A surface that mixes greasy side chains with charged and polar ones sets a binder a chemical problem: it must cover the greasy parts closely without stranding the polar groups away from water. Our example is a largely helical site on the acyl carrier protein of an unclassified Candidatus Epulonipiscium, and the binder is a nanobody. All the structures here are computer predictions, and the outcomes are calculated from their interfaces, not measured.

Target sequence: MTFDKVKEIISNNLNIPISKIKLKSRLLHDFNADSLDLYQIVMNIEMDFDFEIDEKDIYKIKRVQDIVFIIDDKLSTDIDKKTENF

Starting nanobody: QVQLVETGGGLVQPGGSLRLSCAASGFRFVFASMGWARQVPGKGLEWVSYINFWGEISYQDSVKGRFTISRDNAKSTVYLQMNSLKPEDTAVYYCATRYVNVATLTLETSWGQGTQVTVSS

Folding the sequences together gives this model.
Amino acid sequence: MTFDKVKEIISNNLNIPISKIKLKSRLLHDFNADSLDLYQIVMNIEMDFDFEIDEKDIYKIKRVQDIVFIIDDKLSTDIDKKTENF
Amino acid sequence: QVQLVETGGGLVQPGGSLRLSCAASGFRFVFASMGWARQVPGKGLEWVSYINFWGEISYQDSVKGRFTISRDNAKSTVYLQMNSLKPEDTAVYYCATRYVNVATLTLETSWGQGTQVTVSS
């Protein structure tokens, strides 16, 4: 599940228990993430999911769910392209 | 190499307007906080405004309602729109960044060379 992998990445980068990470959690307000934290989370997401996040989408990240949406949107786009060819 | 290049300074009458621009390069702008400080003649350096990487904005009280900071992320540029200028706003204005150094995994600060703003009748 996308959320389960994202929780692990955030937990490891921010040293926060997985149980405290919710979809609506705010990276700044709830976890006090700084720009280095966000950089490292983004890098680890790109490595684990094997794609690049557009910078325009990085600027929109405020909550955990924003990251999950970016990943799920990419996966949905890839499925749609395969369906079109079929 | 980190570079910040300010433009848009000049001479303006009281009540006038100027727009400062700061073009940034040498770091990932998306992970940077950007700001403006000014050196008033005979006084120390003081912060004017900043916009952090989360998009939160802050202003010094003396410029609230007159100055507007903004960033154009596609152009890696930050702006300071200065309206209703007063003689007290006369200063050298510096662009500043707090950016991620990806080689050392640290947050670092860098400054531009400054641009002169003079408000005089």
């Amino acid at each position: 599940m996308t959320f389960d992998k994202v929780k692990e990445i955030i937990s490891n980068n921010l040293n926060i228990p997985i149980s405290k990470i919710k979809l609506k959690s705010r990276l700044l307000h709830d976890f006090n993430a700084d720009s280095l934290d966000l950089y490292q989370i983004v890098m680890n997401i790109e490595m684990d999911f094997d794609f690049e996040i557009d910078e325009k989408d990085i600027y929109k990240i405020k909550r955990v769910q924003d990251i999950v949406f970016i990943i799920d949107d990419k996966l949905s786009t890839d499925i749609d392209k395969k369906t079109e060819n079929f | 190499q980190v570079q910040l290049v300010e433009t848009g300074g000049g001479l303006v009458q009281p009540g006038g307007s100027l727009r400062l621009s700061c073009a940034a390069s040498g770091f990932r702008f998306v992970f940077a906080s950007m700001g403006w400080a000014r050196q008033v003649p005979g006084k120390g350096l003081e912060w004017v405004s900043y916009i952090n990487f989360w998009g939160e904005i802050s202003y010094q009280d003396s410029v609230k309602g007159r100055f507007t900071i903004s960033r154009d992320n596609a152009k890696s540029t930050v702006y300071l729109q200065m309206n209703s200028l007063k003689p007290e706003d006369t200063a050298v204005y510096y662009c500043a960044t707090r950016y991620v150094n990806v080689a050392t995994l640290t947050l670092e600060t860098s400054w531009g060379q400054g641009t002169q703003v003079t408000v005089s009748s």

Residues are numbered sequentially along each chain, not by an antibody scheme. The nanobody's three binding loops all reach the site. CDR1 meets the target's Glu55, Tyr59 and the patch around Leu38, CDR2 lies near target Leu28 and Ala33, and CDR3 covers target Leu36 and Tyr39. Each round mutates the best design so far and is compared with it, and mutations carry forward only where noted.

Round 1 changes Thr106 to Glu in CDR3, and the design comes out behind in the prediction. The threonine only grazes target Leu36, and the glutamate finds no stable partner. Adding negative charge near an acidic protein may be unfavorable, but the contacts do not settle the cause.

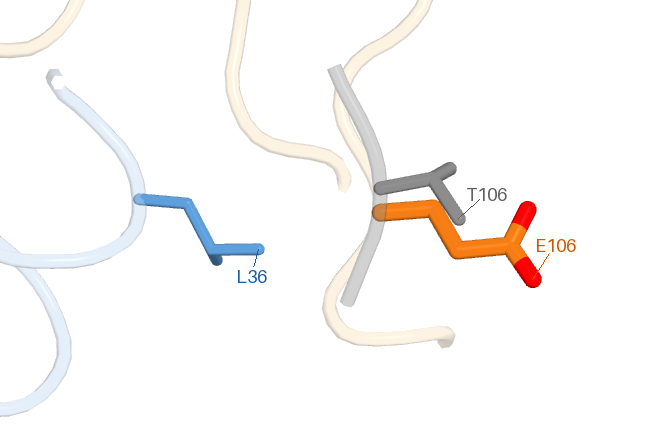
Thr106 to Glu near target Leu36, with the old side chain in gray, the new one in orange and target residues in blue. Throughout, dashed lines are the polar contacts of just the one model drawn; some don't hold up in repeat predictions, and the text doesn't count them.

Round 2 pairs Val30 to Ile with Val102 to Phe, and predicted binding is far weaker. Val30 rests against target Glu55, Ile58 and Tyr59, and Val102 against target Tyr39. With both enlarged, the nanobody cannot be placed reliably. Crowding is plausible, but there are no trustworthy contacts to check.

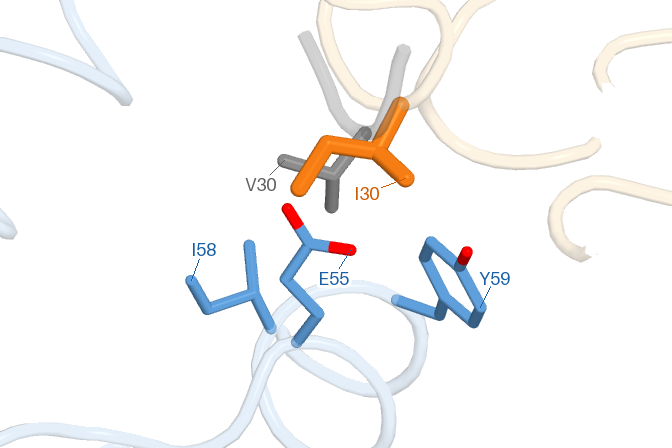
Val30 to Ile, with target Glu55, Ile58 and Tyr59.

In round 3, Leu105 to Met falls behind in the prediction. The leucine spans target Leu36 and Tyr39. Methionine keeps Tyr39 but trades Leu36 for polar Gln40, while binder Leu107 picks up target Asp34. Giving up a leucine-to-leucine contact probably costs more than these polar neighbors return.

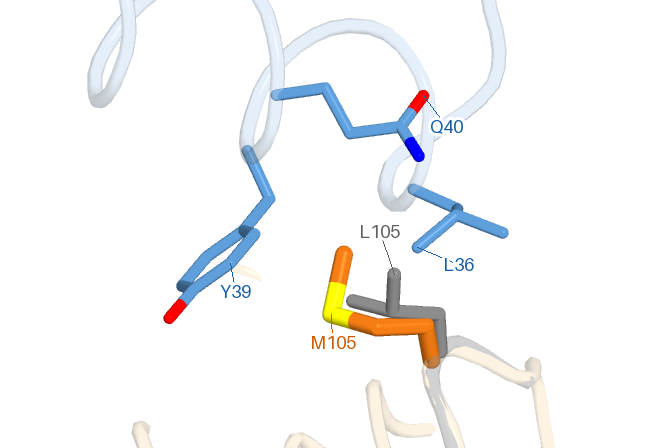
Leu105 to Met, with target Leu36, Tyr39 and Gln40.

Round 4 tries Val30 to Ile alone, and the nanobody is predicted to bind more weakly. Isoleucine touches the same three target residues, but the backbone hydrogen bond to target Tyr59 disappears. One extra carbon seems enough to disturb the fit.

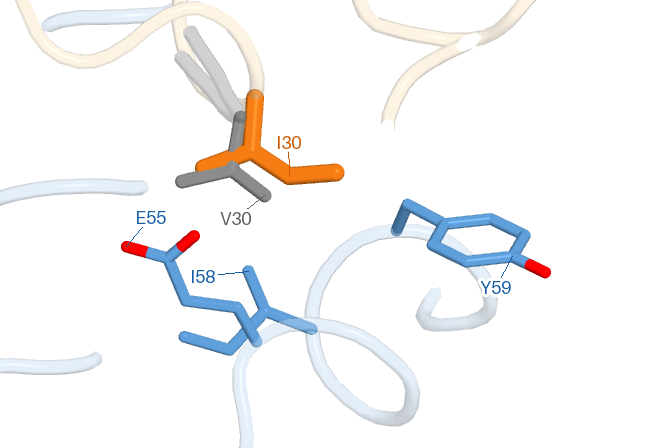
Val30 to Ile beside target Glu55, Ile58 and Tyr59.

Round 5 combines Trp54 to Leu with Thr106 to Arg, and the pair comes out behind in the prediction. Trp54 lies against target Leu27, Leu28, Ala33, Leu38 and Lys62, with hydrogen bonds to Ala33 and Lys62. Leucine retains only the Leu28 contact, and Arg106 merely brushes target Leu36. The uncovered patch is the likelier cause, though the two mutations are not separated.

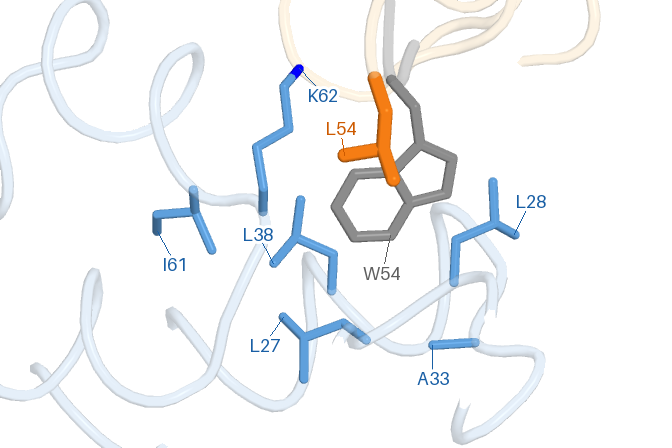
Trp54 to Leu, with target Leu27, Leu28, Ala33, Leu38 and Lys62.

With Phe31 to Trp and Leu107 to His, round 6 gives weaker predicted binding. Trp31 keeps the phenylalanine's contacts with target Ser35, Leu38, Tyr39, Val42 and Ile58. His107 keeps target Leu36, adds Asp34 and hydrogen-bonds to Ser35. Elsewhere, binder Phe53 trades target Asp34 for Ile58, and Val30 loses hold of target Tyr59 altogether. A new hydrogen bond need not pay for disturbances nearby.

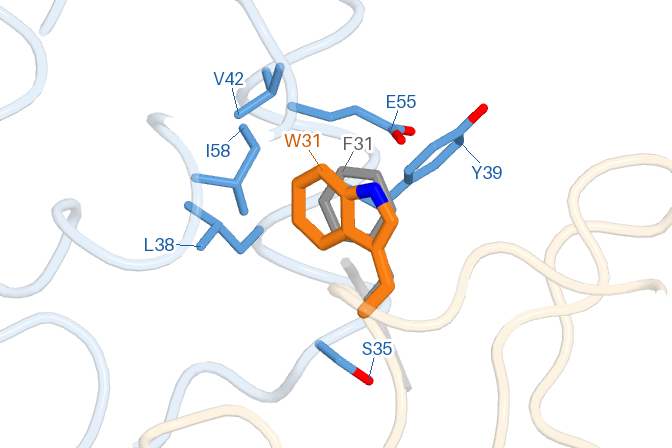
Phe31 to Trp, with target Ser35, Leu38, Tyr39, Val42 and Ile58.

Round 7 makes Arg28 to Trp and Leu105 to Met, and the result trails in the prediction. Tryptophan still touches target Glu55 but cannot replace arginine's salt bridge, an attraction between opposite charges. Met105 again swaps target Leu36 for Gln40. Since that mutation is a setback alone, the tryptophan's share is uncertain.

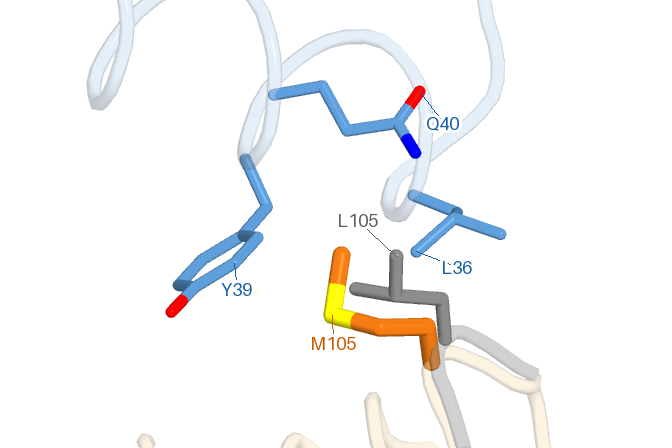
Leu105 to Met beside target Leu36, Tyr39 and Gln40.

Round 8 joins Phe29 to Met with Phe53 to Trp. This design is predicted to bind more tightly, and both mutations carry forward. Position 29 only skims target Tyr59 either way. Trp53 keeps target Asp34, Ser35 and Leu38, and its larger ring also reaches Leu28 and Ala33. Binder Trp54 gives up target Ala33 and Leu38 for Arg26 and His29, while Leu107 gains target Asp34. The wider coverage at 53 is the natural explanation, although neither mutation is tested alone.

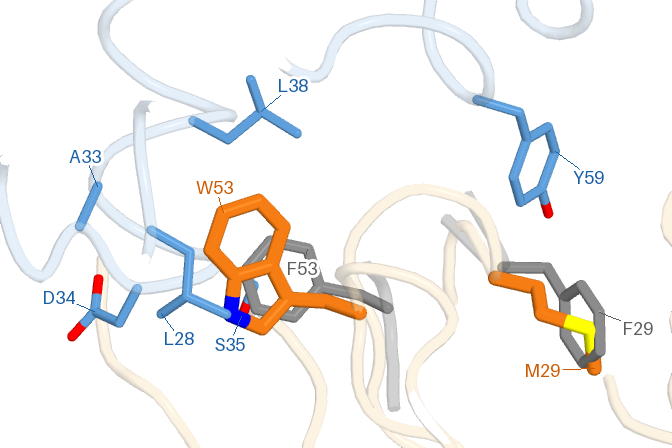
Phe53 to Trp and Phe29 to Met, with target Leu28, Ala33, Asp34, Ser35, Leu38 and Tyr59.

Round 9 takes Trp54 to Ala, which comes out ahead in the prediction and is kept. Alanine sheds the packing on target Arg26 through His29 and Lys62, but preserves the backbone hydrogen bond to Lys62. Binder Trp53 now hydrogen-bonds to the backbone of target Ala33, and binder Glu56 reaches target His29. The two tryptophans may have been competing for one patch. Notice the context: when round 5 shrinks position 54, there is no Trp53 to take over.

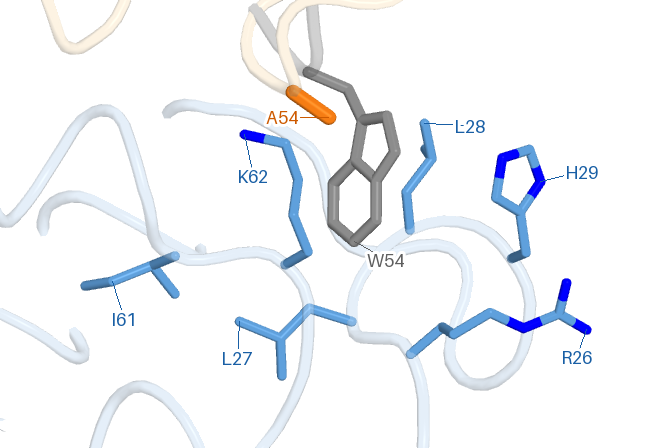
Trp54 to Ala, with target Arg26, Leu27, Leu28, His29 and Lys62.

Leu107 to Phe, in round 10, lands far behind in the prediction. The ring touches the same target residues, Asp34 and Leu36, and binder Leu105 gains Leu36 too. However, Trp53 loses its hydrogen bond to target Ala33, and Val100 comes off target Tyr39. The rigid ring appears to unsettle contacts beyond its own.

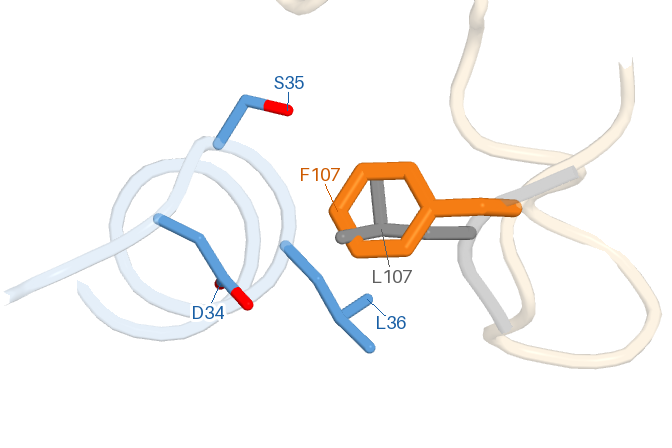
Leu107 to Phe, with target Asp34, Ser35 and Leu36.

Round 11 changes Arg28 to Pro, and predicted binding weakens sharply. The salt bridge to target Glu55 vanishes, and a new hydrogen bond from framework Asn73 to target Tyr59 does not make up for it. Proline may also constrain the loop.

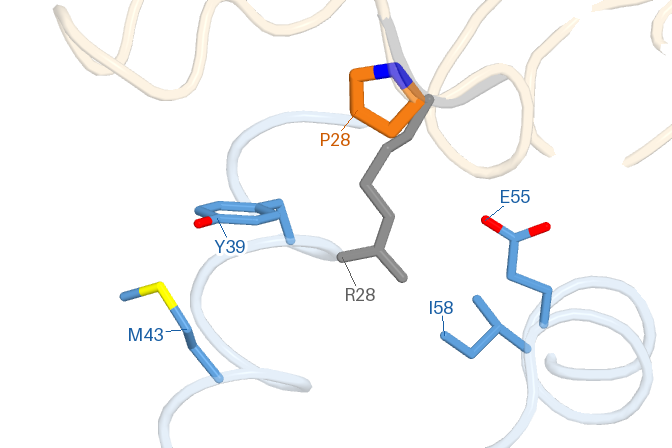
Arg28 to Pro, with target Tyr39, Met43, Glu55 and Ile58.

In round 12, Phe31 to Tyr comes out about level in the prediction, so phenylalanine stays. Tyrosine keeps the backbone hydrogen bond to target Ser35 and the packing on Leu38, Tyr39 and Ile58, losing only Val42. The shared ring probably does the work.

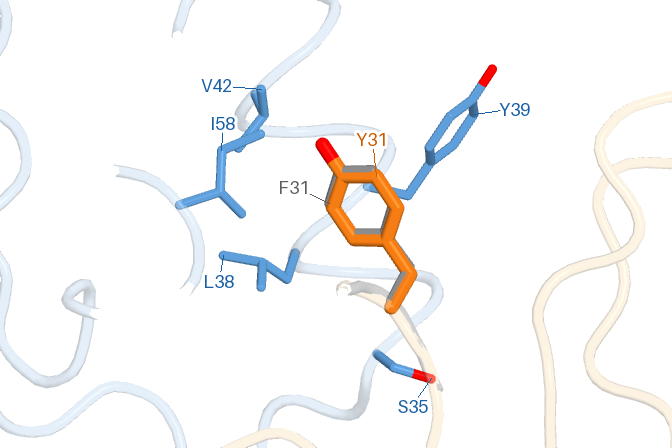
Phe31 to Tyr, with target Ser35, Leu38, Tyr39, Val42 and Ile58.

Round 13 brings Arg28 to Tyr together with Ala32 to Gly, and the design is predicted to bind much more weakly. Tyr28 makes no lasting contact, while position 32 stays at the fringe of target Ser35. Glycine may loosen the loop, but the missing salt bridge to target Glu55 is common to every replacement of Arg28.

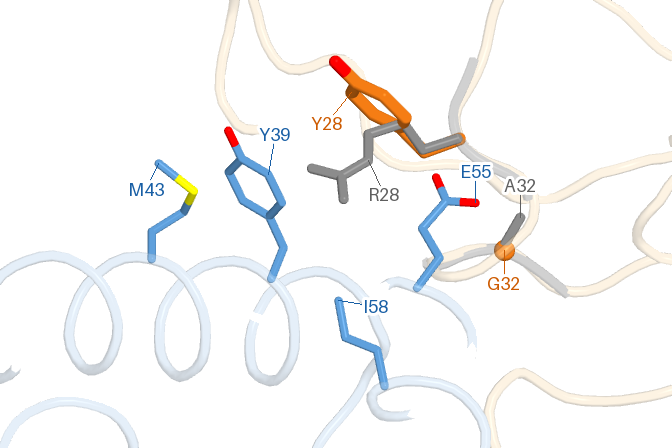
Arg28 to Tyr and Ala32 to Gly, with target Tyr39, Met43, Glu55 and Ile58.

Round 14 returns to Val30 to Ile, now on the updated design, and it falls far behind in the prediction. This time both the hydrogen bond and the packing with target Tyr59 go, leaving Glu55 and Ile58. The space again appears sized for valine.

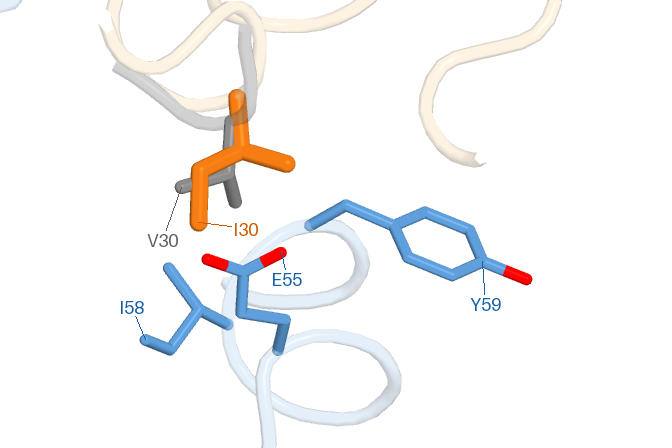
Val30 to Ile, shown with target Glu55, Ile58 and Tyr59.

In round 15, Val30 to Asp and Phe31 to Leu make predicted binding far weaker. No dependable arrangement of the complex emerges. Aspartate would put negative charge beside target Glu55, and leucine would take the ring from the patch around target Leu38. Either could be responsible.

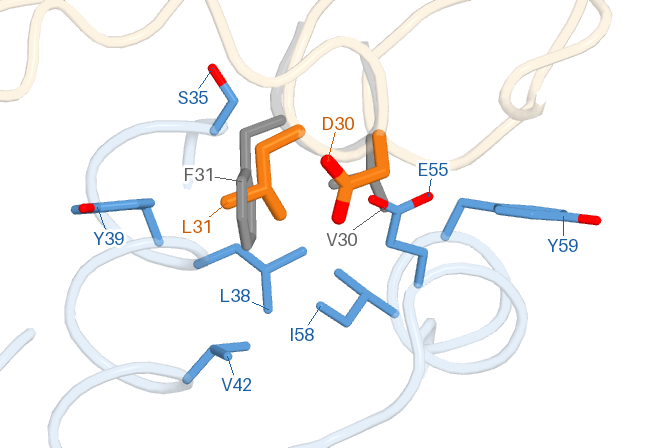
Val30 to Asp and Phe31 to Leu, with target Leu38, Tyr39, Val42, Glu55, Ile58 and Tyr59.

Round 16 couples Trp53 to Leu with Leu107 to Trp and comes out far behind in the prediction. The nanobody's position is again too uncertain to read. Leucine cannot donate tryptophan's hydrogen bond to target Ala33, and a ring at 107 has already proved costly, so both mutations are suspect.

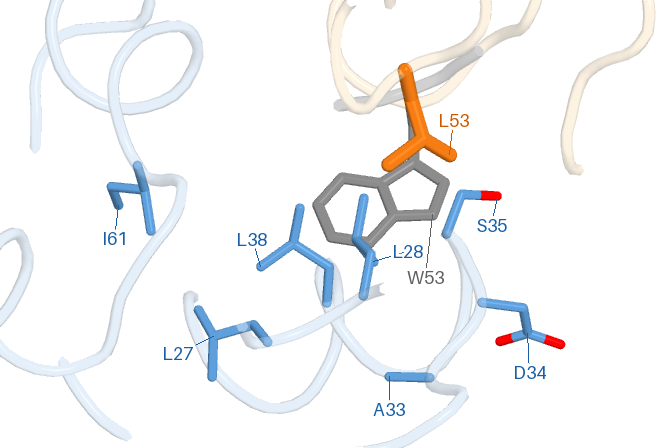
Trp53 to Leu, with target Leu28, Ala33, Asp34, Ser35 and Leu38.

Ala54 to Tyr, in round 17, leaves predicted binding essentially unchanged, and alanine is retained. Tyrosine packs against target Leu28, His29 and Lys62 and adds a second hydrogen bond to Lys62, but Trp53 loses its bond to target Ala33. Gain and loss seem to cancel, so a large residue is tolerable here.

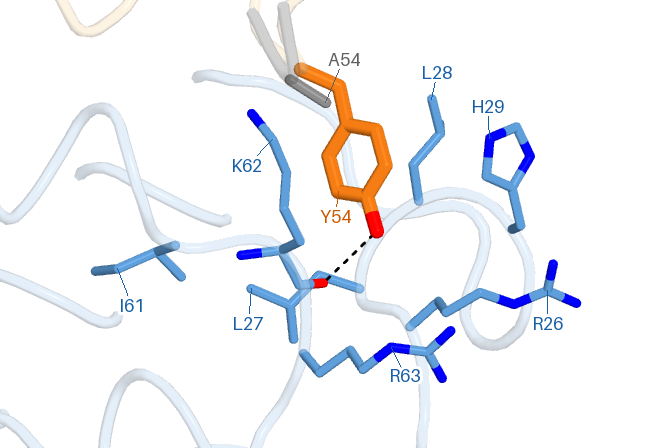
Ala54 to Tyr, with target Leu28, His29 and Lys62.

Round 18 changes the binder's Ser33 to Asp, which pulls ahead in the prediction and is kept. Neither residue holds a contact with the target, though Trp53 now also reaches target Leu27. An indirect effect on loop shape is possible, but the contacts do not explain the gain.

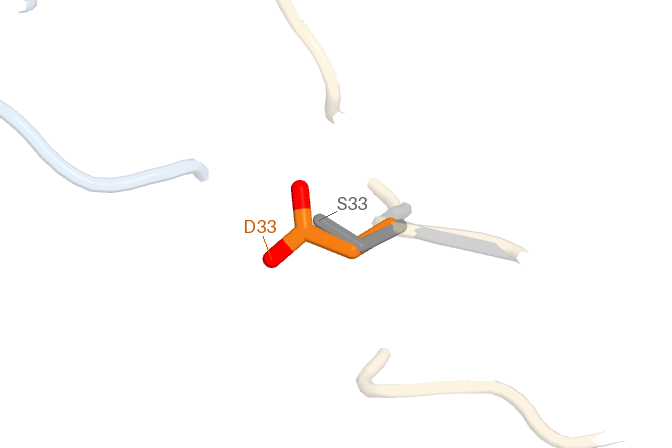
Ser33 to Asp, with no target residue close enough to be drawn.

The best design overall carries Phe29 to Met, Ser33 to Asp, Phe53 to Trp and Trp54 to Ala. It is predicted to bind far more tightly than the starting nanobody, with a confidently modelled interface.

Final nanobody: QVQLVETGGGLVQPGGSLRLSCAASGFRMVFADMGWARQVPGKGLEWVSYINWAGEISYQDSVKGRFTISRDNAKSTVYLQMNSLKPEDTAVYYCATRYVNVATLTLETSWGQGTQVTVSS

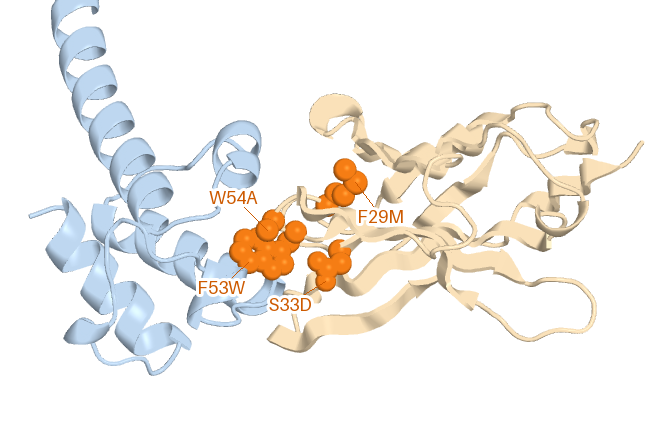
The whole final complex, with the target in pale blue, the binder in pale orange and the side chains that differ from the start as orange spheres.

What does this target want? In CDR1, the predictions favor Arg28 for its salt bridge to target Glu55, compact Val30 against target Ile58 and Tyr59, and Phe or Tyr at 31 over target Leu38 and Tyr39. In CDR2, they favor Trp53, which covers target Leu27, Leu28 and Leu38 and hydrogen-bonds to Ala33. Beside it, Ala or Tyr at 54 serves about equally, both keeping the backbone bond to target Lys62. In CDR3, they favor the existing aliphatic side chains, Val100, Val102, Leu105 and Leu107, over target Leu36 and Tyr39. Asp33 is favored too, for reasons that remain unclear.

The predictions argue against removing the positive charge at 28, enlarging Val30, keeping Trp54 next to Trp53, and placing Met at 105, Glu at 106 or a bulky ring at 107. Above all, they discourage adding a contact at the expense of a hydrogen bond or packing contact elsewhere.